# Exploring side-chain swaps in a minibinder against diacylglyceryl transferase

A proline set within a helix, just after two tyrosines, marks this site on a bacterial diacylglyceryl transferase. An 87-residue minibinder was modelled against it, making contact mainly through its first helix and second strand. All structures and binding effects described here came from computation, and none was measured.

Target sequence: MSMHAETMDEVLNPLDQVEEVLAAHDWVFDRMTNDELMVEVAGKSGSYRLFFIWQADMNAMQFCCQYELYIPKDKHQSAGIALMTINENLWMGHFDLPRDSGVPSFRHTCLFRGFGNVSFAEHIEDMMDISLAQCERYYPVFHLLAAANDANDASLSLALMETAGES

Starting binder: MSRRRRRITINLNVDDIDPEMEVLKVIEFVLNYPENAGDDPELIEALKQLLKSLFPDYDVTLTVETEVGDGEKEIRIVIEIRKRKER

Co-folded model of the target and the binder:
């Protein structure tokens, strides 16, 4: 009978299990609404902002891992070329660069149909680990595109000028 | 591996000094290249395509070689950016 399956679907919200996974990692999170959750994670290369968005109508959870990087508009064509190259070989998820924000992100959507009493914690943990690994893997690409740190650039530029002047 | 060894070679032949900011970013990238990514061909290909697009008037090559011997990892990164005729 479909009645029990429909009831279980309406009760199931995977964000509660996302909270359990995040708590196990001692990560501070913000449950923004019943259907939205955000957490900041420190990686090896930089910081990331993770978003989990539950789409109850679709029985789907959208996951987004944002870099803490800004890519200026004049680099978006080059970013597009890089995105196409990276995304062609991904087995899960994809990177994008929203034109309005300029902040590159890794995105993945999970479907949760009819599994009301099944634990998703291991799936969520695996998804997070894989996504963060891909973000760390390709961080050098987006870092190359990102806006420069003016102080560091000035110091390095002076060193290069002095070396070249001695030729 | 308890020891990190990195050999970095940068071959820059830039006839025009105006692209200093992009050159500085390339140098910073090389200096901070992750050791665990050394022979990742998909990363290298993405970086190669990006570098070519950042220096459209230049001939750009990127080579990353990784050698492992006696428990040591050596990474050689060679980037060449050479001005070509505009056309």

Every swap was made in the binder. Each variant was built on the running best, initially the starting design, and compared with it.

## Leu24Phe, Glu28Lys, Glu45Leu and Ala46Lys

Binder Leu24 rested on target Ser157, Glu28 lay near the like-charged Asp153, Glu45 grazed Thr85, and Ala46 sat against Ile86. The variant scored below the starting design and gave no reliable pose. Lysine may have been too large and polar for the alanine's place, outweighing any relief of charge repulsion at position 28.

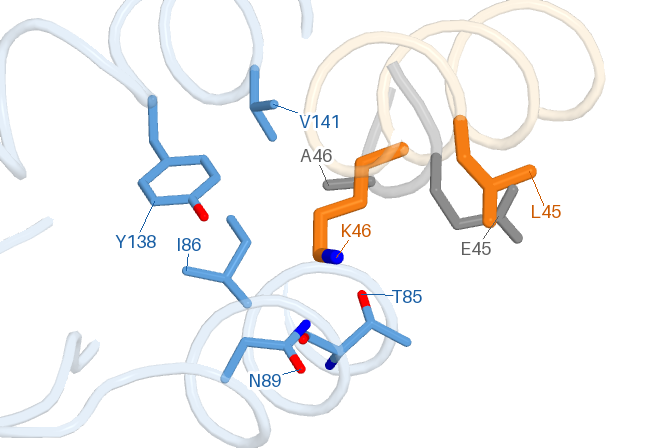
Ala46Lys and Glu45Leu, with old side chains in gray, new ones in orange, and target residues including Thr85 and Ile86 in blue. Dashes in these pictures mark polar contacts in a single prediction; the text goes by what most predictions agree on, which may be fewer bonds.

## Arg4Lys, Lys25Glu, Tyr33Leu and Ser53Val

Binder Lys25 touched target Leu144 and hydrogen-bonded to the His143 backbone, while Ser53 hydrogen-bonded to target Ser78. Arg4 and Tyr33 had no steady partners. Predicted binding was greatly reduced, and the binder could not be placed with confidence. Valine lacks serine's hydroxyl and glutamate reverses lysine's charge, so both bonds were plausibly lost.

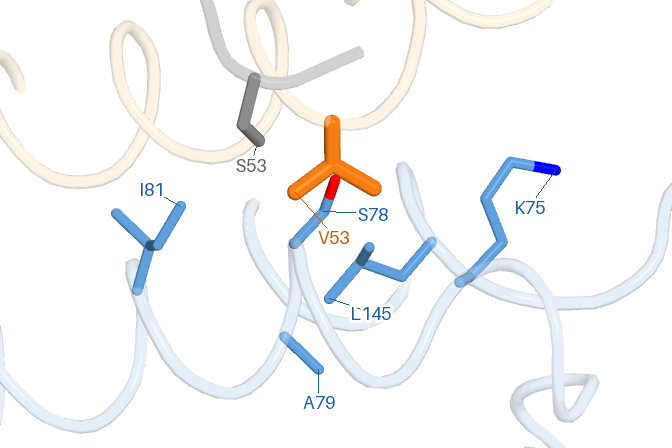
Ser53Val beside target Lys75, Ser78 and Ile81.

## Pro34Glu, Leu43Tyr, Glu45Leu and Ser53Val

Binder Pro34 lay against target Pro140 and Leu43 against Tyr138, while Glu45 brushed Thr85 and Ser53 bonded to Ser78. These swaps were predicted to destabilize the complex severely. No dependable pose emerged, leaving tyrosine's bulk and the missing serine hydroxyl as possible causes.

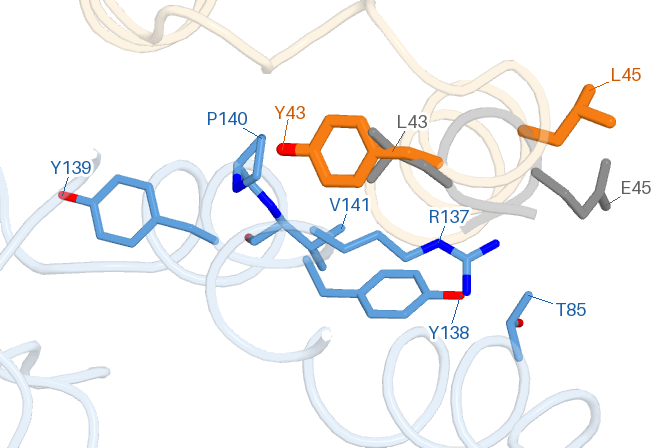
Leu43Tyr and Glu45Leu with target Thr85, Arg137 and Tyr138.

## Phe29Arg, Leu47Met, Ser53Met and Leu54Asn

Binder Phe29 covered target Pro140 and Leu144, Leu47 met Pro140 and Val141, Ser53 met Ser78, and Leu54 leaned on Lys75. The variant scored far below the starting design, with its placement unresolved. Making two hydrophobic side chains polar probably suited this largely nonpolar surface poorly.

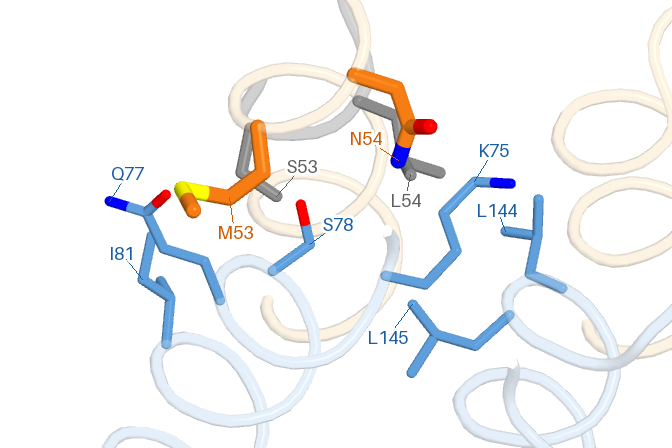
Ser53Met and Leu54Asn near target Lys75, Ser78 and Leu144.

## Pro34Asp

Pro34, in a binder loop, rested on target Pro140. This single swap was predicted to boost binding greatly, and the variant became the running best.

Asp34 itself made no steady contact, but the binder shifted. Its Ile27 gained target Leu144, Phe29 gained His143, and Lys25 moved from Leu144 to Ser157, while Glu22 lost its salt bridge to Lys75. Aspartate's short polar side chain often suits turns, so it may have reshaped the loop and let the strand settle better.

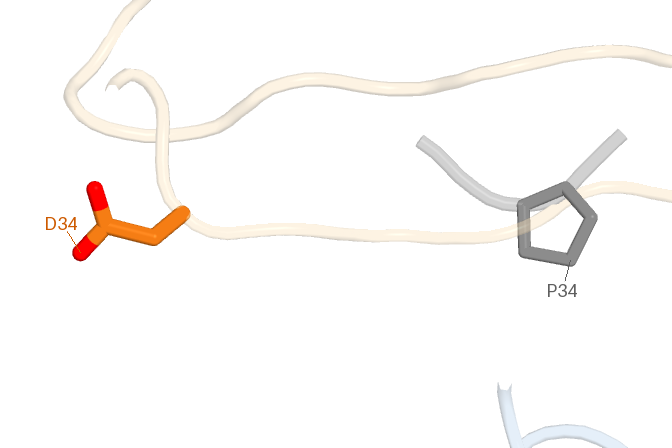
Pro34Asp, with no target residue near enough to be drawn.

## Leu31Met, Leu43Ile, Glu45Ala and Leu54Ile

Binder Leu31 touched target Arg137 and Pro140, Leu43 met Tyr138, and Glu45 grazed Thr85. Leu54 now nestled among target Lys75, Ser78, Leu144 and Ala148. The combination was computed to be highly unfavorable.

Met31 kept only Pro140, Ile43 moved to Pro140, Ala45 still grazed Thr85, and Ile54 merely brushed Ser78. Isoleucine branches closer to the backbone than leucine and may have lacked the reach needed at position 54.

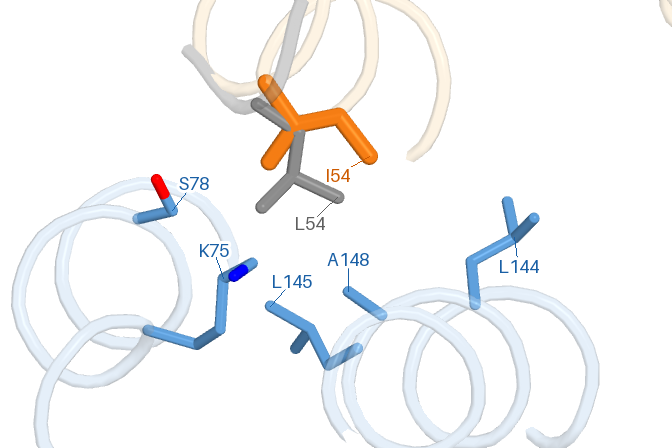
Leu54Ile with target Lys75, Ser78, Leu144 and Ala148.

## Lys25Leu

On the binder's second strand, Lys25 lay against target Ser157. Swapping it alone was predicted to diminish binding sharply. Leu25 found target Leu156 and Leu158, but binder Ala46 lost target Ile86. The new hydrophobic contacts may have come at the expense of the helix's fit.

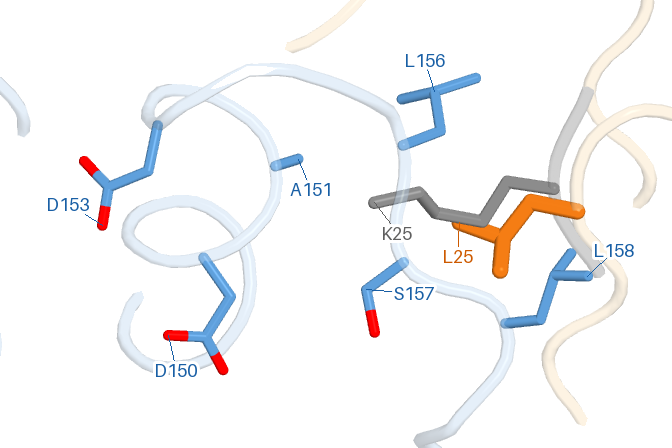
Lys25Leu beside target Leu156, Ser157 and Leu158.

## Met21Ala, Asn32Gln, Glu42Ala and Leu50Ile

Binder Met21 had no steady partner, Asn32 grazed target Lys44, and Glu42 touched Asn89 and formed a salt bridge with Arg137. Leu50 contacted target Ser78, Val141, Leu144 and Leu145. Predicted binding was improved, and all four swaps were carried forward.

The longer Gln32 hydrogen-bonded to Lys44, Ala42 kept Asn89, and Ile50 kept its three hydrophobic partners. Binder Asp40 and Gln49 gained hydrogen bonds to target Tyr138 and Thr85, respectively. These bonds may have outweighed the lost salt bridge, though no single swap could be credited.

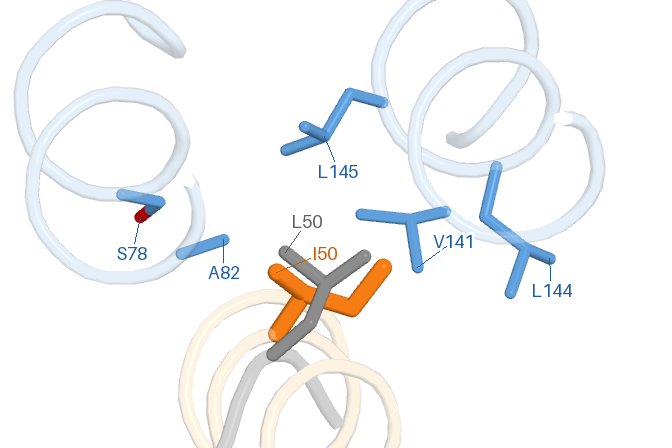
Leu50Ile facing target Val141, Leu144 and Leu145.

## Phe29Glu, Leu31Trp, Asp39Phe and Leu43Ile

Binder Phe29 spanned target Tyr139, Pro140, His143 and Leu144. Leu31 touched target Pro140, Asp39 skimmed Arg137, and Leu43 met Tyr138. The variant scored far below the running best.

In a shifted pose, Glu29 only brushed target His143 and Leu160, and Phe39 had no steady partner. Trp31 added Tyr139 and Ile43 added Arg137, apparently too little to replace the ring at position 29.

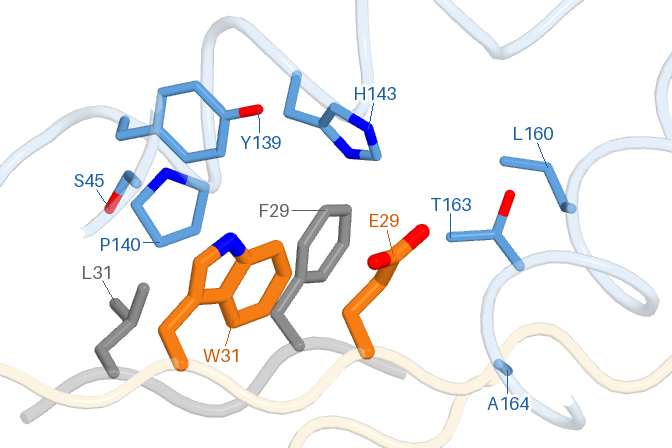
Phe29Glu and Leu31Trp with target Tyr139, Pro140 and His143.

## Arg4Lys, Arg6Lys, Tyr33Leu and Ala37Gly

Binder Tyr33 rested on target Arg137, which Ala37 grazed, while Arg4 and Arg6 made no steady contact. The swaps were predicted to stabilize the complex, giving a new running best.

Leu33 touched both target Glu136 and Arg137, while the other new residues had no steady partners. Binder Asp34 gained a salt bridge to target Lys44, Phe29 reached Ala164, and Leu31 regained Arg137, although Asp40 lost Tyr138. The smaller leucine may have allowed a closer fit. It had also appeared in an unfavorable variant, so any benefit depended on context.

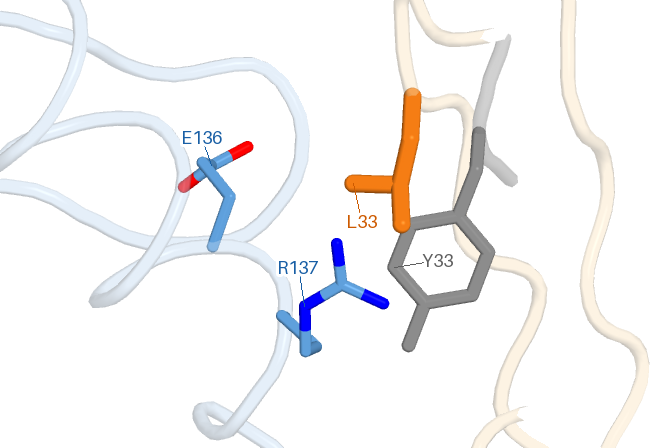
Tyr33Leu beside target Glu136 and Arg137.

## Lys25Tyr, Leu33Ala, Ile50Glu and Leu54Ile

Binder Lys25 now touched target Met161, and Leu33 met Glu136 and Arg137. Ile50 and Leu54 shared the surface around target Leu144. Predicted binding was greatly reduced, with no trustworthy pose. Burying glutamate among hydrophobic residues was probably costly, though every swap altered an existing contact.

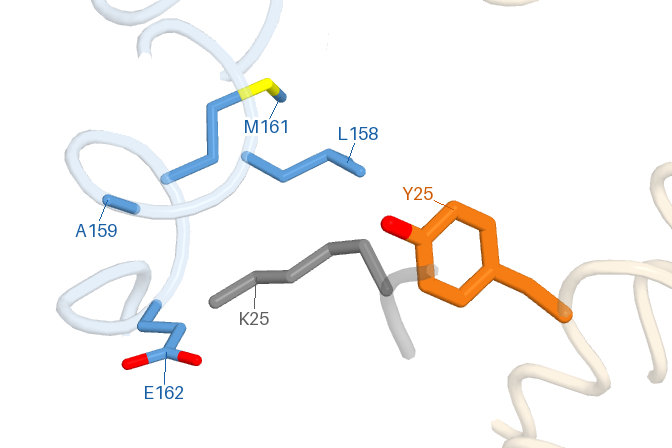
Lys25Tyr near target Leu158 and Met161.

## Lys25Arg, Glu28Gln, Leu43Ala and Phe55Val

Binder Lys25 met target Met161 and Leu43 met Tyr138, while Glu28 skimmed Ala164 and Gly165, and Phe55 skimmed Ala151. This set was computed to be strongly unfavorable, and the binder's position was uncertain. Alanine may have left a gap beside Tyr138, and arginine may not have matched lysine's fit despite sharing its charge.

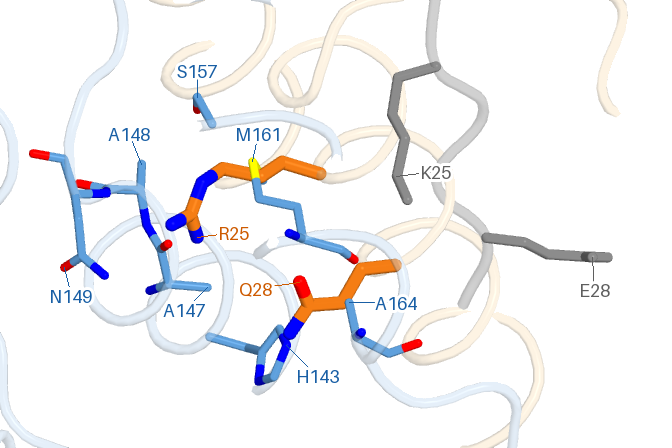
Lys25Arg and Glu28Gln with target His143, Met161 and Ala164.

## Lys6Glu, Leu24Glu, Lys25Glu and Ile50Leu

Binder Lys6 and Leu24 had no steady partners, Lys25 touched target Met161, and Ile50 met Val141, Leu144 and Leu145. The variant scored far below the running best.

Leu50 added target Ser78 and Ala82, but the pose shifted, Glu25 only grazed target Leu160, and binder Glu35 lost its salt bridge to Arg137. Since leucine had served at position 50 before, the added negative charge against an acidic target seemed the likelier cause.

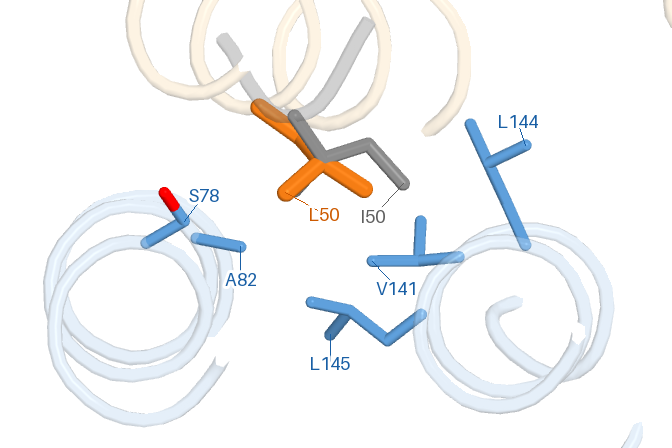
Ile50Leu with target Ser78, Ala82, Val141 and Leu144.

## Leu33Ile, Asp34Ser, Glu45Val and Lys73Tyr

Binder Leu33 touched target Glu136 and Arg137, Asp34 paired with Lys44, Glu45 rested on Thr85, and Lys73 lay near the like-charged Arg137. These swaps were predicted to diminish binding greatly, and no reliable pose resulted. Serine cannot form a salt bridge and valine suits helices poorly, so either could have contributed.

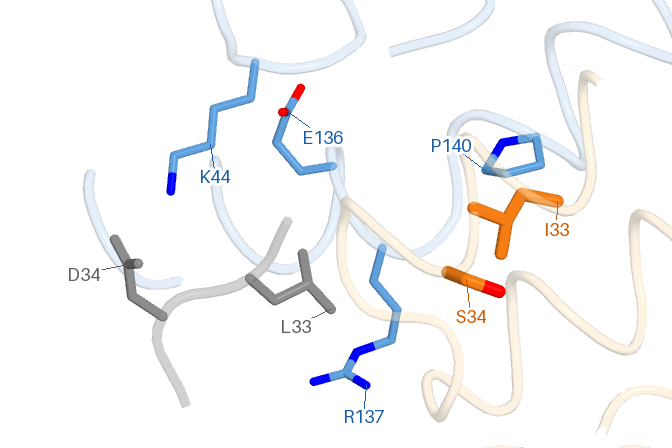
Leu33Ile and Asp34Ser near target Lys44, Glu136 and Arg137.

## Phe29Asn, Glu35Tyr, Phe55Tyr and Ile79Trp

Binder Phe29 covered the patch around target Pro140, Glu35 paired with Arg137, Phe55 brushed Ala151, and Ile79 touched Leu144. The swaps were predicted to destabilize the complex severely.

The binder shifted, leaving Asn29 and Trp79 without steady contacts, while Tyr35 and Tyr55 only grazed target Pro140 and Ala148, respectively. Losing the ring at position 29 was again a plausible cause, though never tested alone.

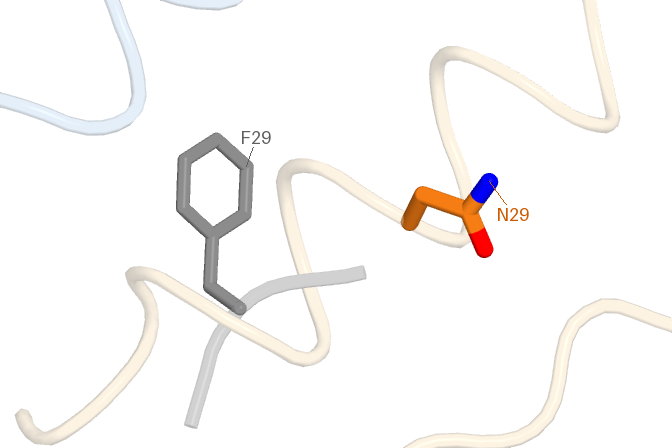
Phe29Asn, with no target residue near enough to be drawn.

## The design carrying Pro34Asp and the later retained swaps

The overall best combined Arg4Lys, Arg6Lys, Met21Ala, Asn32Gln, Tyr33Leu, Pro34Asp, Ala37Gly, Glu42Ala and Leu50Ile. It scored far above the starting design, with a confidently predicted interface.

Final binder: MSRKRKRITINLNVDDIDPEAEVLKVIEFVLQLDENGGDDPALIEALKQILKSLFPDYDVTLTVETEVGDGEKEIRIVIEIRKRKER

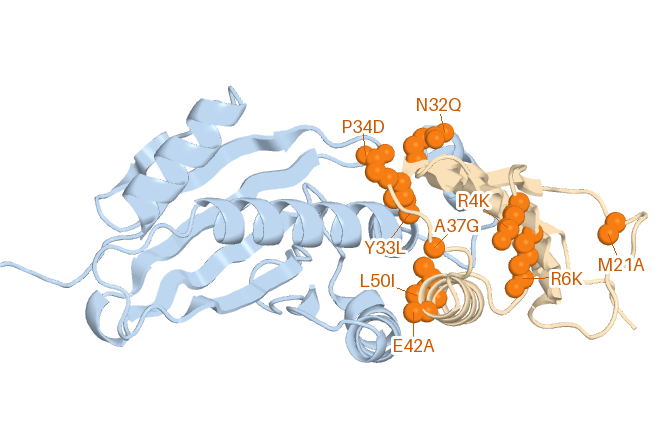
The final complex, with the target in pale blue, the binder in pale orange, and side chains that differ from the start as orange spheres.

## What this target wants from a binder

The predictions favored hydrophobic cover over target Tyr138, Pro140, Val141, Leu144 and Leu145. The binder's strand supplied aromatic Phe29, flanked by Ile27 and Leu31. Its helix supplied aliphatic Leu43, Leu47, Ile50 and Leu54, with a small Ala46.

Around that core, the favored design had acidic Asp34 facing target Lys44, and Glu35 and Asp40 facing target Arg137. Binder Gln49 and Ser53 hydrogen-bonded to target Thr85 and Ser78. Only two preferences were isolated by single swaps: aspartate over proline at binder position 34, and lysine over leucine at 25.

The grouped swaps suggested, less firmly, avoiding polar residues at binder position 29, charge at 46 or 50, replacements for Leu43 or Leu54, and loss of the Ser53 hydroxyl.